Reshaping a minibinder against an oyster C-type lectin domain

The surface in question belongs to a C-type lectin domain-containing protein from the oyster family, Ostreidae. It takes in one face of a helix, a neighboring strand and the loops nearby, with a mix of aromatic, aliphatic and charged side chains. A helical minibinder of 64 residues is modelled lying across it.

Target sequence: MNWSQSFFQLALWACVTIVTTSYGQVVGDQCSSPWVQYRDSCYIFATGYPEDWTEAGSFCSRLGAKLAEIGSADENNFLRLHAFEINPEGHFWVGGTDVLVDGQWIWISSQEKIEYTDWGPGEPNGAIREGCLMLNGGKYHFHWNDANCHSLQSFICEKQLDLGGSPSVIG

Starting binder sequence: MSIGHKIALAIADMIGNPEKVDEIKEEQKKELTPEQYEVFLEQYEKFKKTGELPPNLDDYLESL

The two are predicted to dock like this:
Amino acid sequence: MNWSQSFFQLALWACVTIVTTSYGQVVGDQCSSPWVQYRDSCYIFATGYPEDWTEAGSFCSRLGAKLAEIGSADENNFLRLHAFEINPEGHFWVGGTDVLVDGQWIWISSQEKIEYTDWGPGEPNGAIREGCLMLNGGKYHFHWNDANCHSLQSFICEKQLDLGGSPSVIG
Amino acid sequence: MSIGHKIALAIADMIGNPEKVDEIKEEQKKELTPEQYEVFLEQYEKFKKTGELPPNLDDYLESL
Repeated sequence: MNWSQSFFQLALWACVTIVTTSYGQVVGDQCSSPWVQYRDSCYIFATGYPEDWTEAGSFCSRLGAKLAEIGSADENNFLRLHAFEINPEGHFWVGGTDVLVDGQWIWISSQEKIEYTDWGPGEPNGAIREGCLMLNGGKYHFHWNDANCHSLQSFICEKQLDLGGSPSVIG
Repeated sequence: MSIGHKIALAIADMIGNPEKVDEIKEEQKKELTPEQYEVFLEQYEKFKKTGELPPNLDDYLESL
């Protein structure tokens, strides 16, 4: 008779321990490695295999993502800090372009006009006519630069967390 | 397209399509030498842990 109560008490303590650990980890990291979380989005900073802007977008699509689209100063600062941590001298494509509407910058995936900007000094200069957006590392501190879309660069992929769906854990 | 490029794309497809991982591994096993296949698997595990794409591997893969 006393043994059944002891088993229930041990099971309750085990459940409490598991729940406490899960709460801490779930709140702190809802993006699976290698994705890094910022708010409702997950990002991968793809280095080691530079691509032109179009191929970088295609690579992000294979990951189930898109080239990153930057809507706020806080998001921009997060991306700049992580780009610096990964490669202080790097250049990273993001999803901005002006090739669809002459002189007007849009985010290619959302089709939204770019309202928030972080252009580096004198940018965009328009000297090349090609209009793809990158974070410009090294002495430019990852402020924005317009670059030739055929240049081979690292890139940043973004996907949104599926807040309404449960991930399928198979295995 | 170089072998290093094809490996990077296969890794991206496996990350983006977890249900296809076994299929993609079998395809790479048929197309790569055994030594190159081991490099492919190592780079896949590294990418899952770190998000680092393989560096230019073509010189290394050709040495195998």

Every structure and effect here comes from comparing computed models, and nothing is measured at the bench. Mutations are always in the binder, and each variant is built on and compared with the parent, the best design up to that point.

1. K49A shortens binder Lys49, in helix 3, whose backbone hydrogen-bonds to the target's Ser33. If this is the only difference from the parent, does predicted binding stay the same? Result: Yes, about the same, and the parent stays. Alanine makes the same hydrogen bond, which presumably has no need of the lysine side chain.

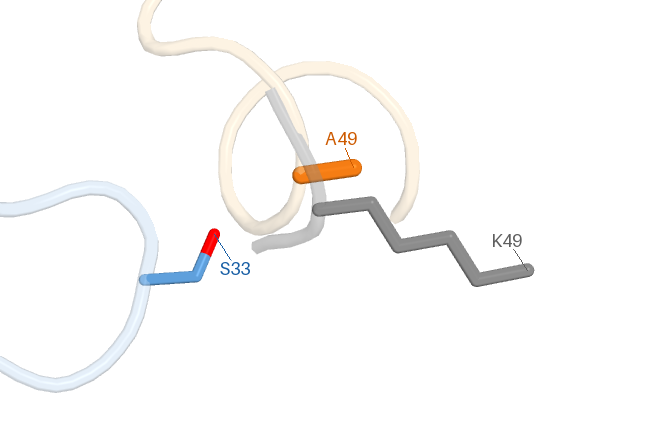
K49A beside target Ser33, with the old side chain in gray, the new one in orange and target residues in blue. Throughout, dashed lines are the polar contacts of just the one model drawn; the description keeps to bonds found in a majority of the models.

2. Binder Phe47, also in helix 3, rests against the target's Ile44 and Leu63. True or false: F47L weakens predicted binding. Result: True, so it is dropped. The model no longer settles on a reliable arrangement of the two proteins. Leucine is still hydrophobic, but it probably cannot fill the space that the broad ring covers.

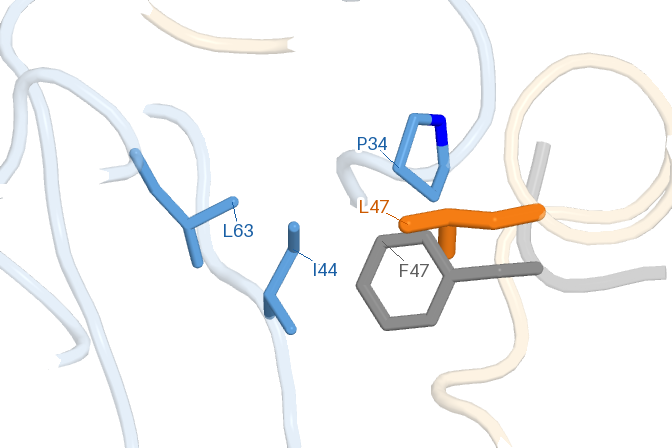
F47L with target Pro34, Ile44 and Leu63.

3. Binder His5, in helix 1, hydrogen-bonds to the target's Tyr49, while binder Lys49 has its backbone bond to target Ser33. With H5N and K49A together, does the binder look less sticky in the model? Result: No, about equally sticky, and the parent is unchanged. Asn5 leans against Tyr49 without the hydrogen bond, and the Ser33 bond survives. In this parent, packing may be an adequate substitute at position 5.

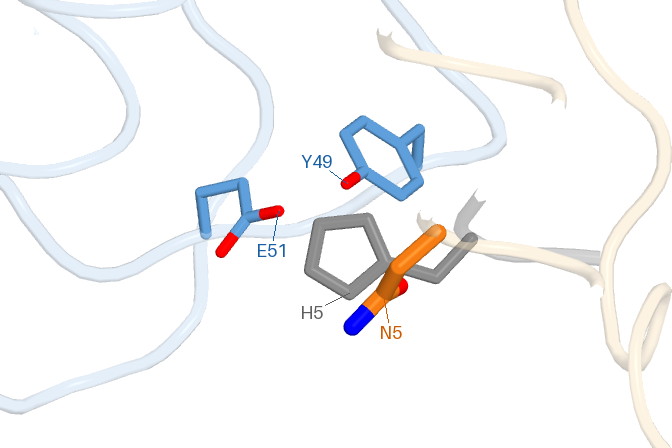
H5N with target Tyr49 and Glu51.

4. Binder Asp13, in helix 1, lies against the target's Arg62 and forms a salt bridge with it. Should D13Y go into an affinity-maturation round? Result: No, it is predicted to undermine binding. The binder's placement becomes uncertain. Tyrosine is bulky and uncharged, so the likely cost is the lost charge pairing with Arg62.

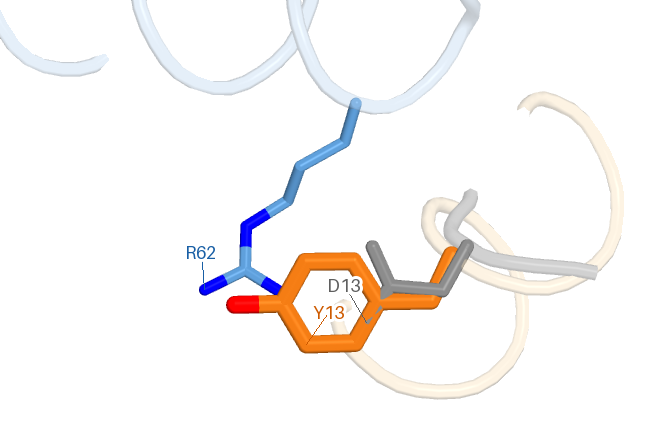
D13Y overlaid on the parent's pose, with target Arg62.

5. D13R replaces that same salt-bridging aspartate, and L53I alters a binder loop residue that touches the target's Ala46, Tyr49 and Phe59. With only these two differences, does predicted binding hold steady? Result: No, it falls sharply, and both are discarded. No dependable complex emerges. An arginine facing Arg62 would turn attraction into repulsion, though the branched isoleucine could also share the blame.

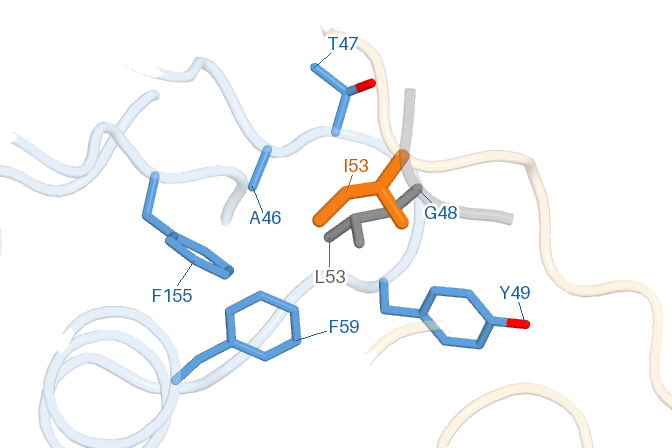
L53I with target Ala46, Thr47, Gly48, Tyr49, Phe59 and Phe155.

6. Binder Ala12, in helix 1, sits against Phe59 and Leu63 on the target's helix. True or false: A12R makes for a weaker binder in the model. Result: True, much weaker, and it is set aside. The model cannot place the binder with confidence. A methyl group suits close helix-to-helix packing, which probably leaves no room for a long, charged arginine.

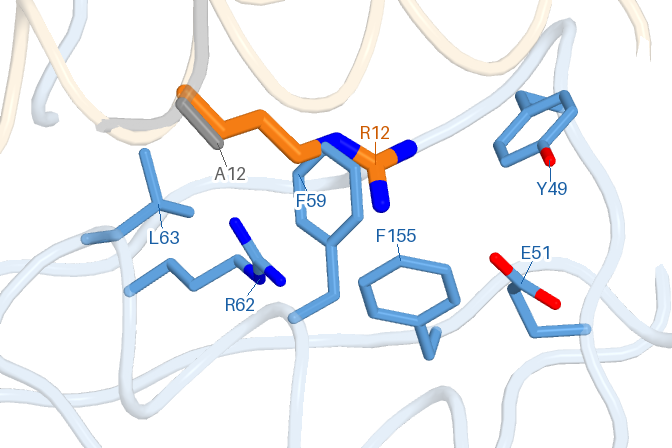
A12R overlaid on the parent's pose, with target Tyr49, Glu51, Phe59, Arg62, Leu63 and Phe155.

7. Binder Leu9, a turn earlier in helix 1, touches the target's Phe59 and Arg62. Is the L9S variant predicted to be less sticky? Result: No, it is about as sticky, and the parent stands. Ser9 keeps the Arg62 contact and gives up Phe59, suggesting that this position does not need a large hydrophobic side chain.

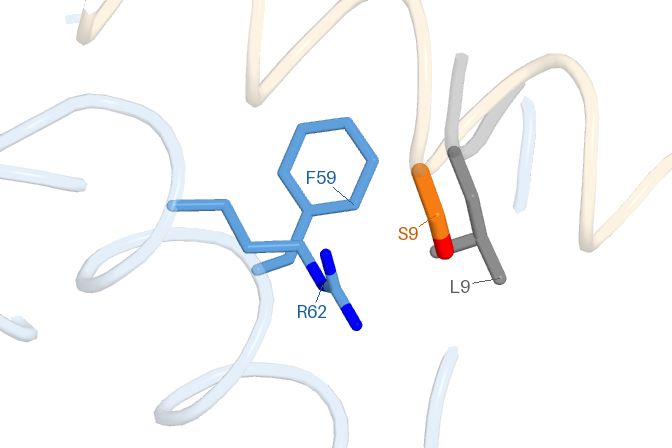
L9S with target Phe59 and Arg62.

8. F47A removes the binder ring that lies on the target's Ile44 and Leu63. Does it belong in a maturation round? Result: No, predicted binding suffers badly. There is no trustworthy pose to inspect. Alanine does more harm than leucine did, which fits the idea that this hydrophobic patch needs a large side chain to cover it.

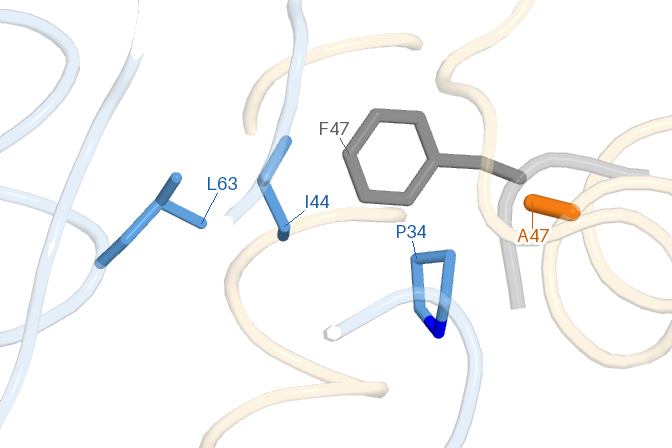
F47A with target Pro34, Ile44 and Leu63.

9. L9N puts an amide in place of the binder leucine that contacts target Phe59 and Arg62. With this change alone, does predicted binding remain the same? Result: No, it rises greatly, and the variant becomes the parent. Asn9 lies against Arg62 only. A polar group may suit the arginine's surroundings, but serine has the same contact without the gain, so contacts alone do not explain it.

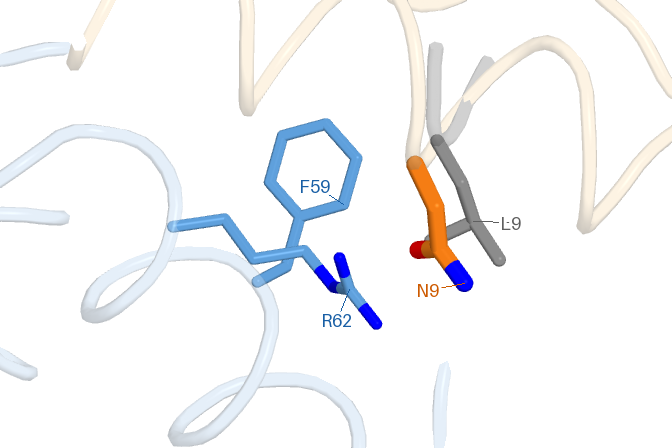
L9N with target Phe59 and Arg62.

10. In helix 1, binder Ala12 now touches the target's Phe59, Arg62 and Leu63, and binder Ile15 also meets Leu63. True or false: A12D with I15R weakens predicted binding. Result: True, severely, and neither is kept. The docking becomes unreliable. Both mutations push a charge against hydrophobic surface, where shedding water is costly, and either could be responsible.

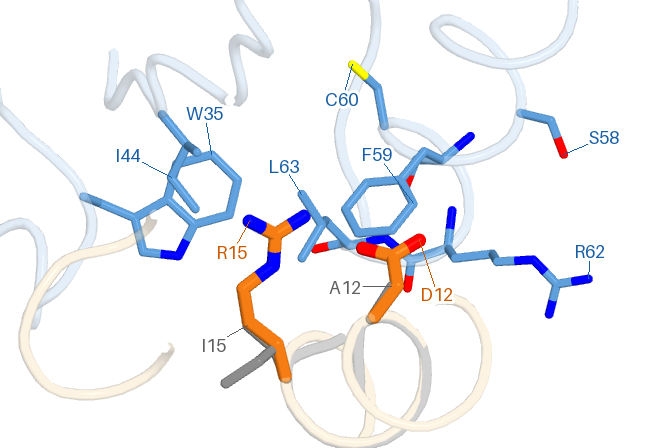
I15R and A12D overlaid on the parent's pose, with target Trp35, Ile44, Ser58, Phe59, Cys60, Arg62 and Leu63.

11. Binder Asp58, in helix 4, only grazes the target's Tyr49. Does D58E make the modelled binder less sticky? Result: No, it is about equally sticky, so Asp58 stays. The longer glutamate reaches Tyr49 with a hydrogen bond. That bond seems to add little, perhaps because water serves both groups just as well.

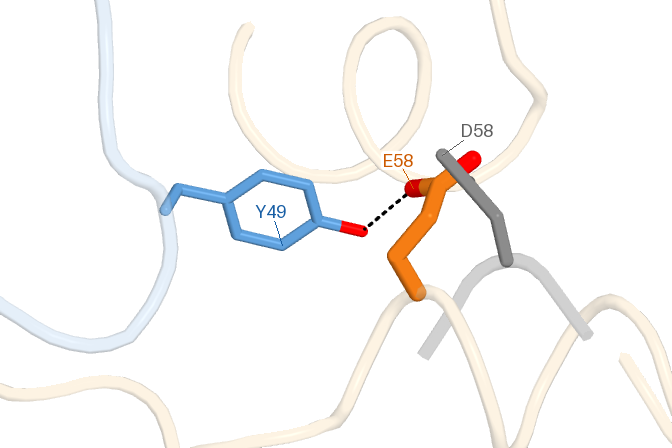
D58E with target Tyr49, the old binder overlaid on the new pose.

12. Binder Ala8, in helix 1, rests on the target's Tyr49. Should A8V go forward for affinity maturation? Result: Yes, it is predicted to boost binding, and this is the new parent. Val8 touches both Tyr49 and Phe59. Its two extra methyl groups probably fill spare room between the aromatic rings and bury more hydrophobic surface.

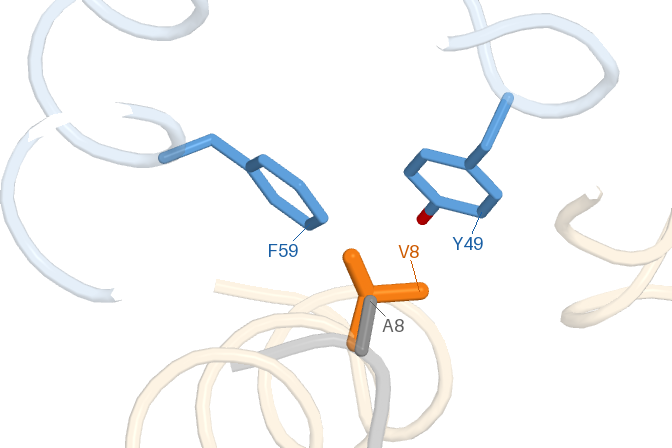
A8V with target Tyr49 and Phe59.

13. A12T adds a hydroxyl and a methyl to the binder alanine nestled against target Phe59, Arg62 and Leu63. If nothing else differs, is predicted binding unchanged? Result: No, it drops steeply, and the parent is retained. The model finds no convincing fit. Since threonine fares as badly as arginine, the site seems too tight for even a modest, uncharged enlargement.

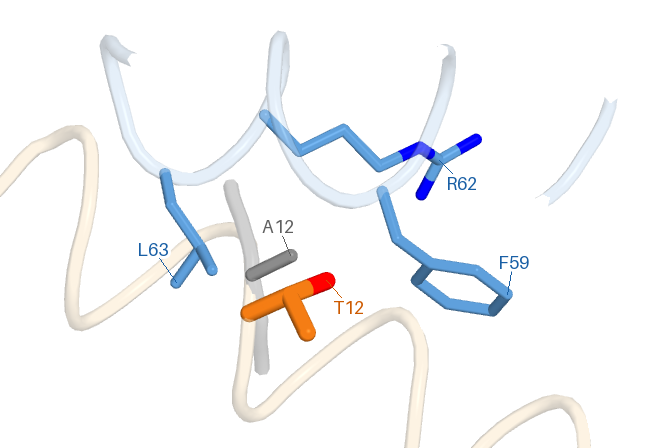
A12T with target Phe59, Arg62 and Leu63.

14. Binder His5 now packs against the target's Tyr49, makes a backbone hydrogen bond with it and also hydrogen-bonds to target Glu51. True or false: H5Q lowers predicted affinity. Result: True, by a lot, and it is rejected. Gln5 keeps only the Glu51 bond, and binder Phe47 loses touch with target Leu63. Asparagine, tolerated in an earlier parent, still lay against Tyr49, so losing that contact may be what matters.

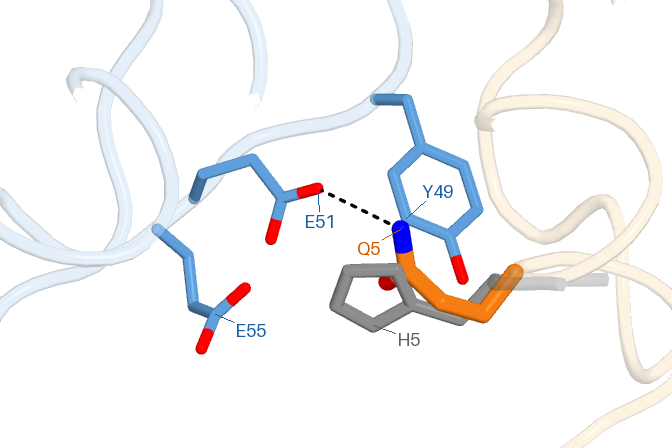
H5Q with target Tyr49, Glu51 and Glu55.

15. Binder Asp13 pairs with the target's Arg62, and binder Lys48, in helix 3, has a backbone hydrogen bond to target Ser33. With D13K and K48V, is the binder expected to be less sticky? Result: Yes, far less, and both are left behind. Its position on the target is no longer well defined. Charge reversal opposite Arg62 is the likely culprit, in line with the other Asp13 variants, but K48V is not tested alone.

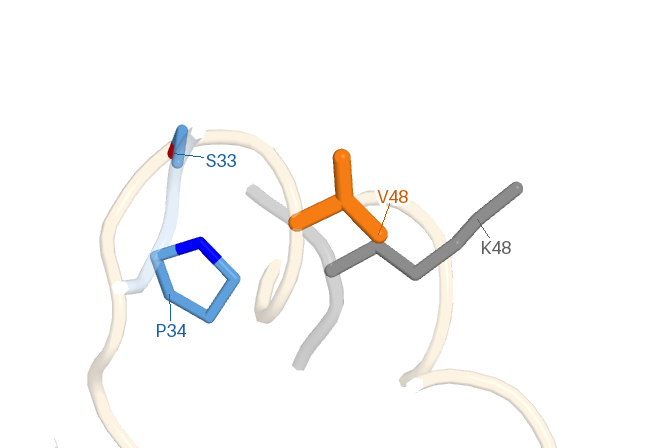
K48V with target Ser33 and Pro34.

16. Binder Asn9 touches the target's Arg62, and binder Ala12 touches Phe59, Arg62 and Leu63 on the same target helix. Should N9T and A12D enter the maturation round together? Result: No, they greatly undermine predicted binding. No credible pose remains. Aspartate might seem a good partner for Arg62, but it probably crowds the hydrophobic neighbors. Losing Asn9 may add to the damage.

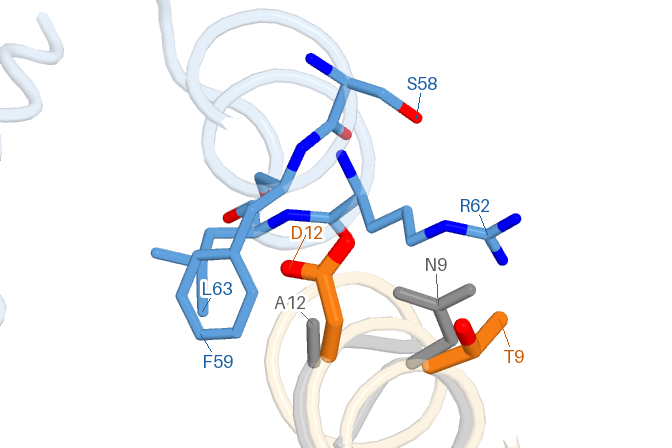
A12D and N9T overlaid on the parent's pose, with target Ser58, Phe59, Arg62 and Leu63.

17. Binder Phe47 now covers the target's Pro34, Ile44, Phe59 and Leu63, while binder Glu52, in a loop, just brushes target Thr47. With F47I and E52W as the only differences, does predicted binding hold? Result: No, it declines dramatically, and the parent stays. The model is unsure where the binder sits. Loss of the ring would match the leucine and alanine results, although a contribution from the bulky tryptophan cannot be excluded.

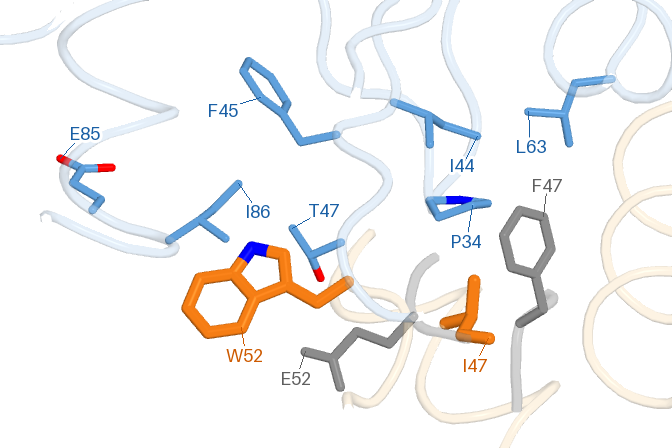
F47I and E52W with target Pro34, Ile44, Phe45, Thr47, Leu63, Glu85 and Ile86.

18. Binder Lys49 has its backbone bond to target Ser33. Binder Leu53 lies on the target's Tyr49 and Phe59 and shares a backbone-to-backbone hydrogen bond with target Thr47. True or false: K49I with L53F weakens predicted binding. Result: False, it strengthens it, and both pass into the new parent. Those contacts all persist, and binder Ser2 gains a hydrogen bond to target Tyr49. Phenylalanine may fit the two aromatic rings better than leucine, but the pair's effects cannot be separated.

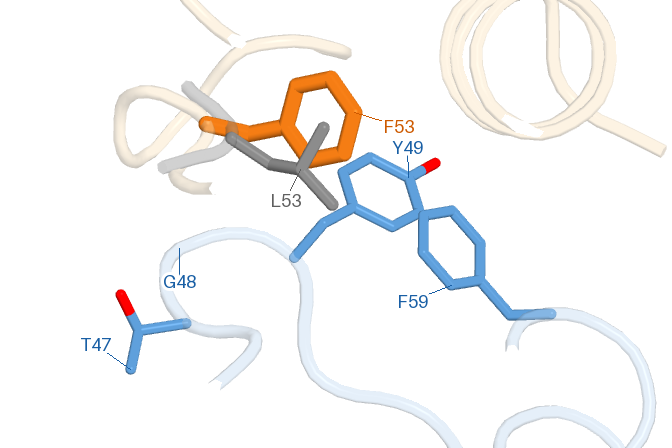
L53F with target Thr47, Gly48, Tyr49 and Phe59, the old binder overlaid on the new pose.

19. In the same binder loop, Glu52 lightly touches the target's Thr47 and Ile86, and Pro54 skims target Gly48. Do E52Q and P54N make the modelled binder less sticky? Result: No, stickier, and both are carried forward. The new residues make equally faint contacts. However, binder Gly51 gains a backbone-to-backbone hydrogen bond with target Thr47, while binder Ile49 loses its bond to Ser33. Removing proline's constraint may let the loop settle closer, though neither mutation can be credited alone.

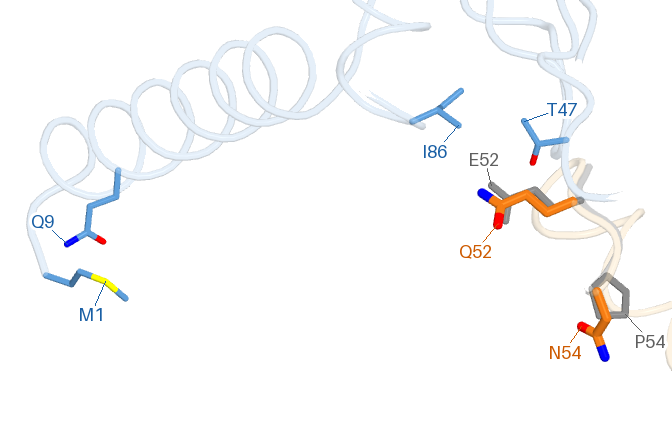
E52Q and P54N with target Met1, Gln9, Thr47 and Ile86.

That variant is the best design overall. It carries A8V, L9N, K49I, E52Q, L53F and P54N, has a confidently modelled interface, and is predicted to bind far better than the starting design.

Final binder sequence: MSIGHKIVNAIADMIGNPEKVDEIKEEQKKELTPEQYEVFLEQYEKFKITGQFNPNLDDYLESL

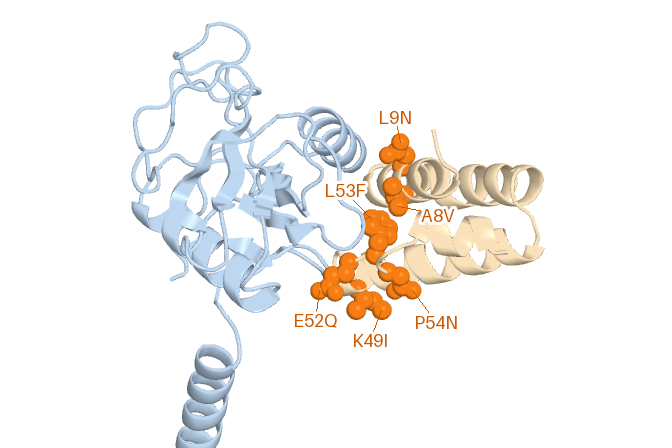
The final complex, with the target in pale blue, the binder in pale orange and side chains that differ from the start as orange spheres.

So what does this target want? The predictions favor hydrophobic cover for its Tyr49, Phe59, Leu63 and Ile44. On the binder, that means valine at 8, a tiny alanine at 12 and phenylalanine at 47. Ile15 and Phe53 complete the cover, though neither position is tested on its own.

Around that core, the predictions favor an acidic residue at binder position 13 to pair with target Arg62, with asparagine nearby at 9. Binder His5 is worth keeping, since in the final model it lies against target Tyr49 and hydrogen-bonds to Tyr49, Glu51 and Glu55. The binder loop appears well placed when the backbones of Gly51 and Phe53 both bond to target Thr47. Binder positions 49 and 58 look more forgiving.

The changes to avoid, according to the models, are a larger residue at binder position 12, a smaller aliphatic one at 47, loss or reversal of the negative charge at 13, and a substitution at 5 that breaks contact with the target's Tyr49.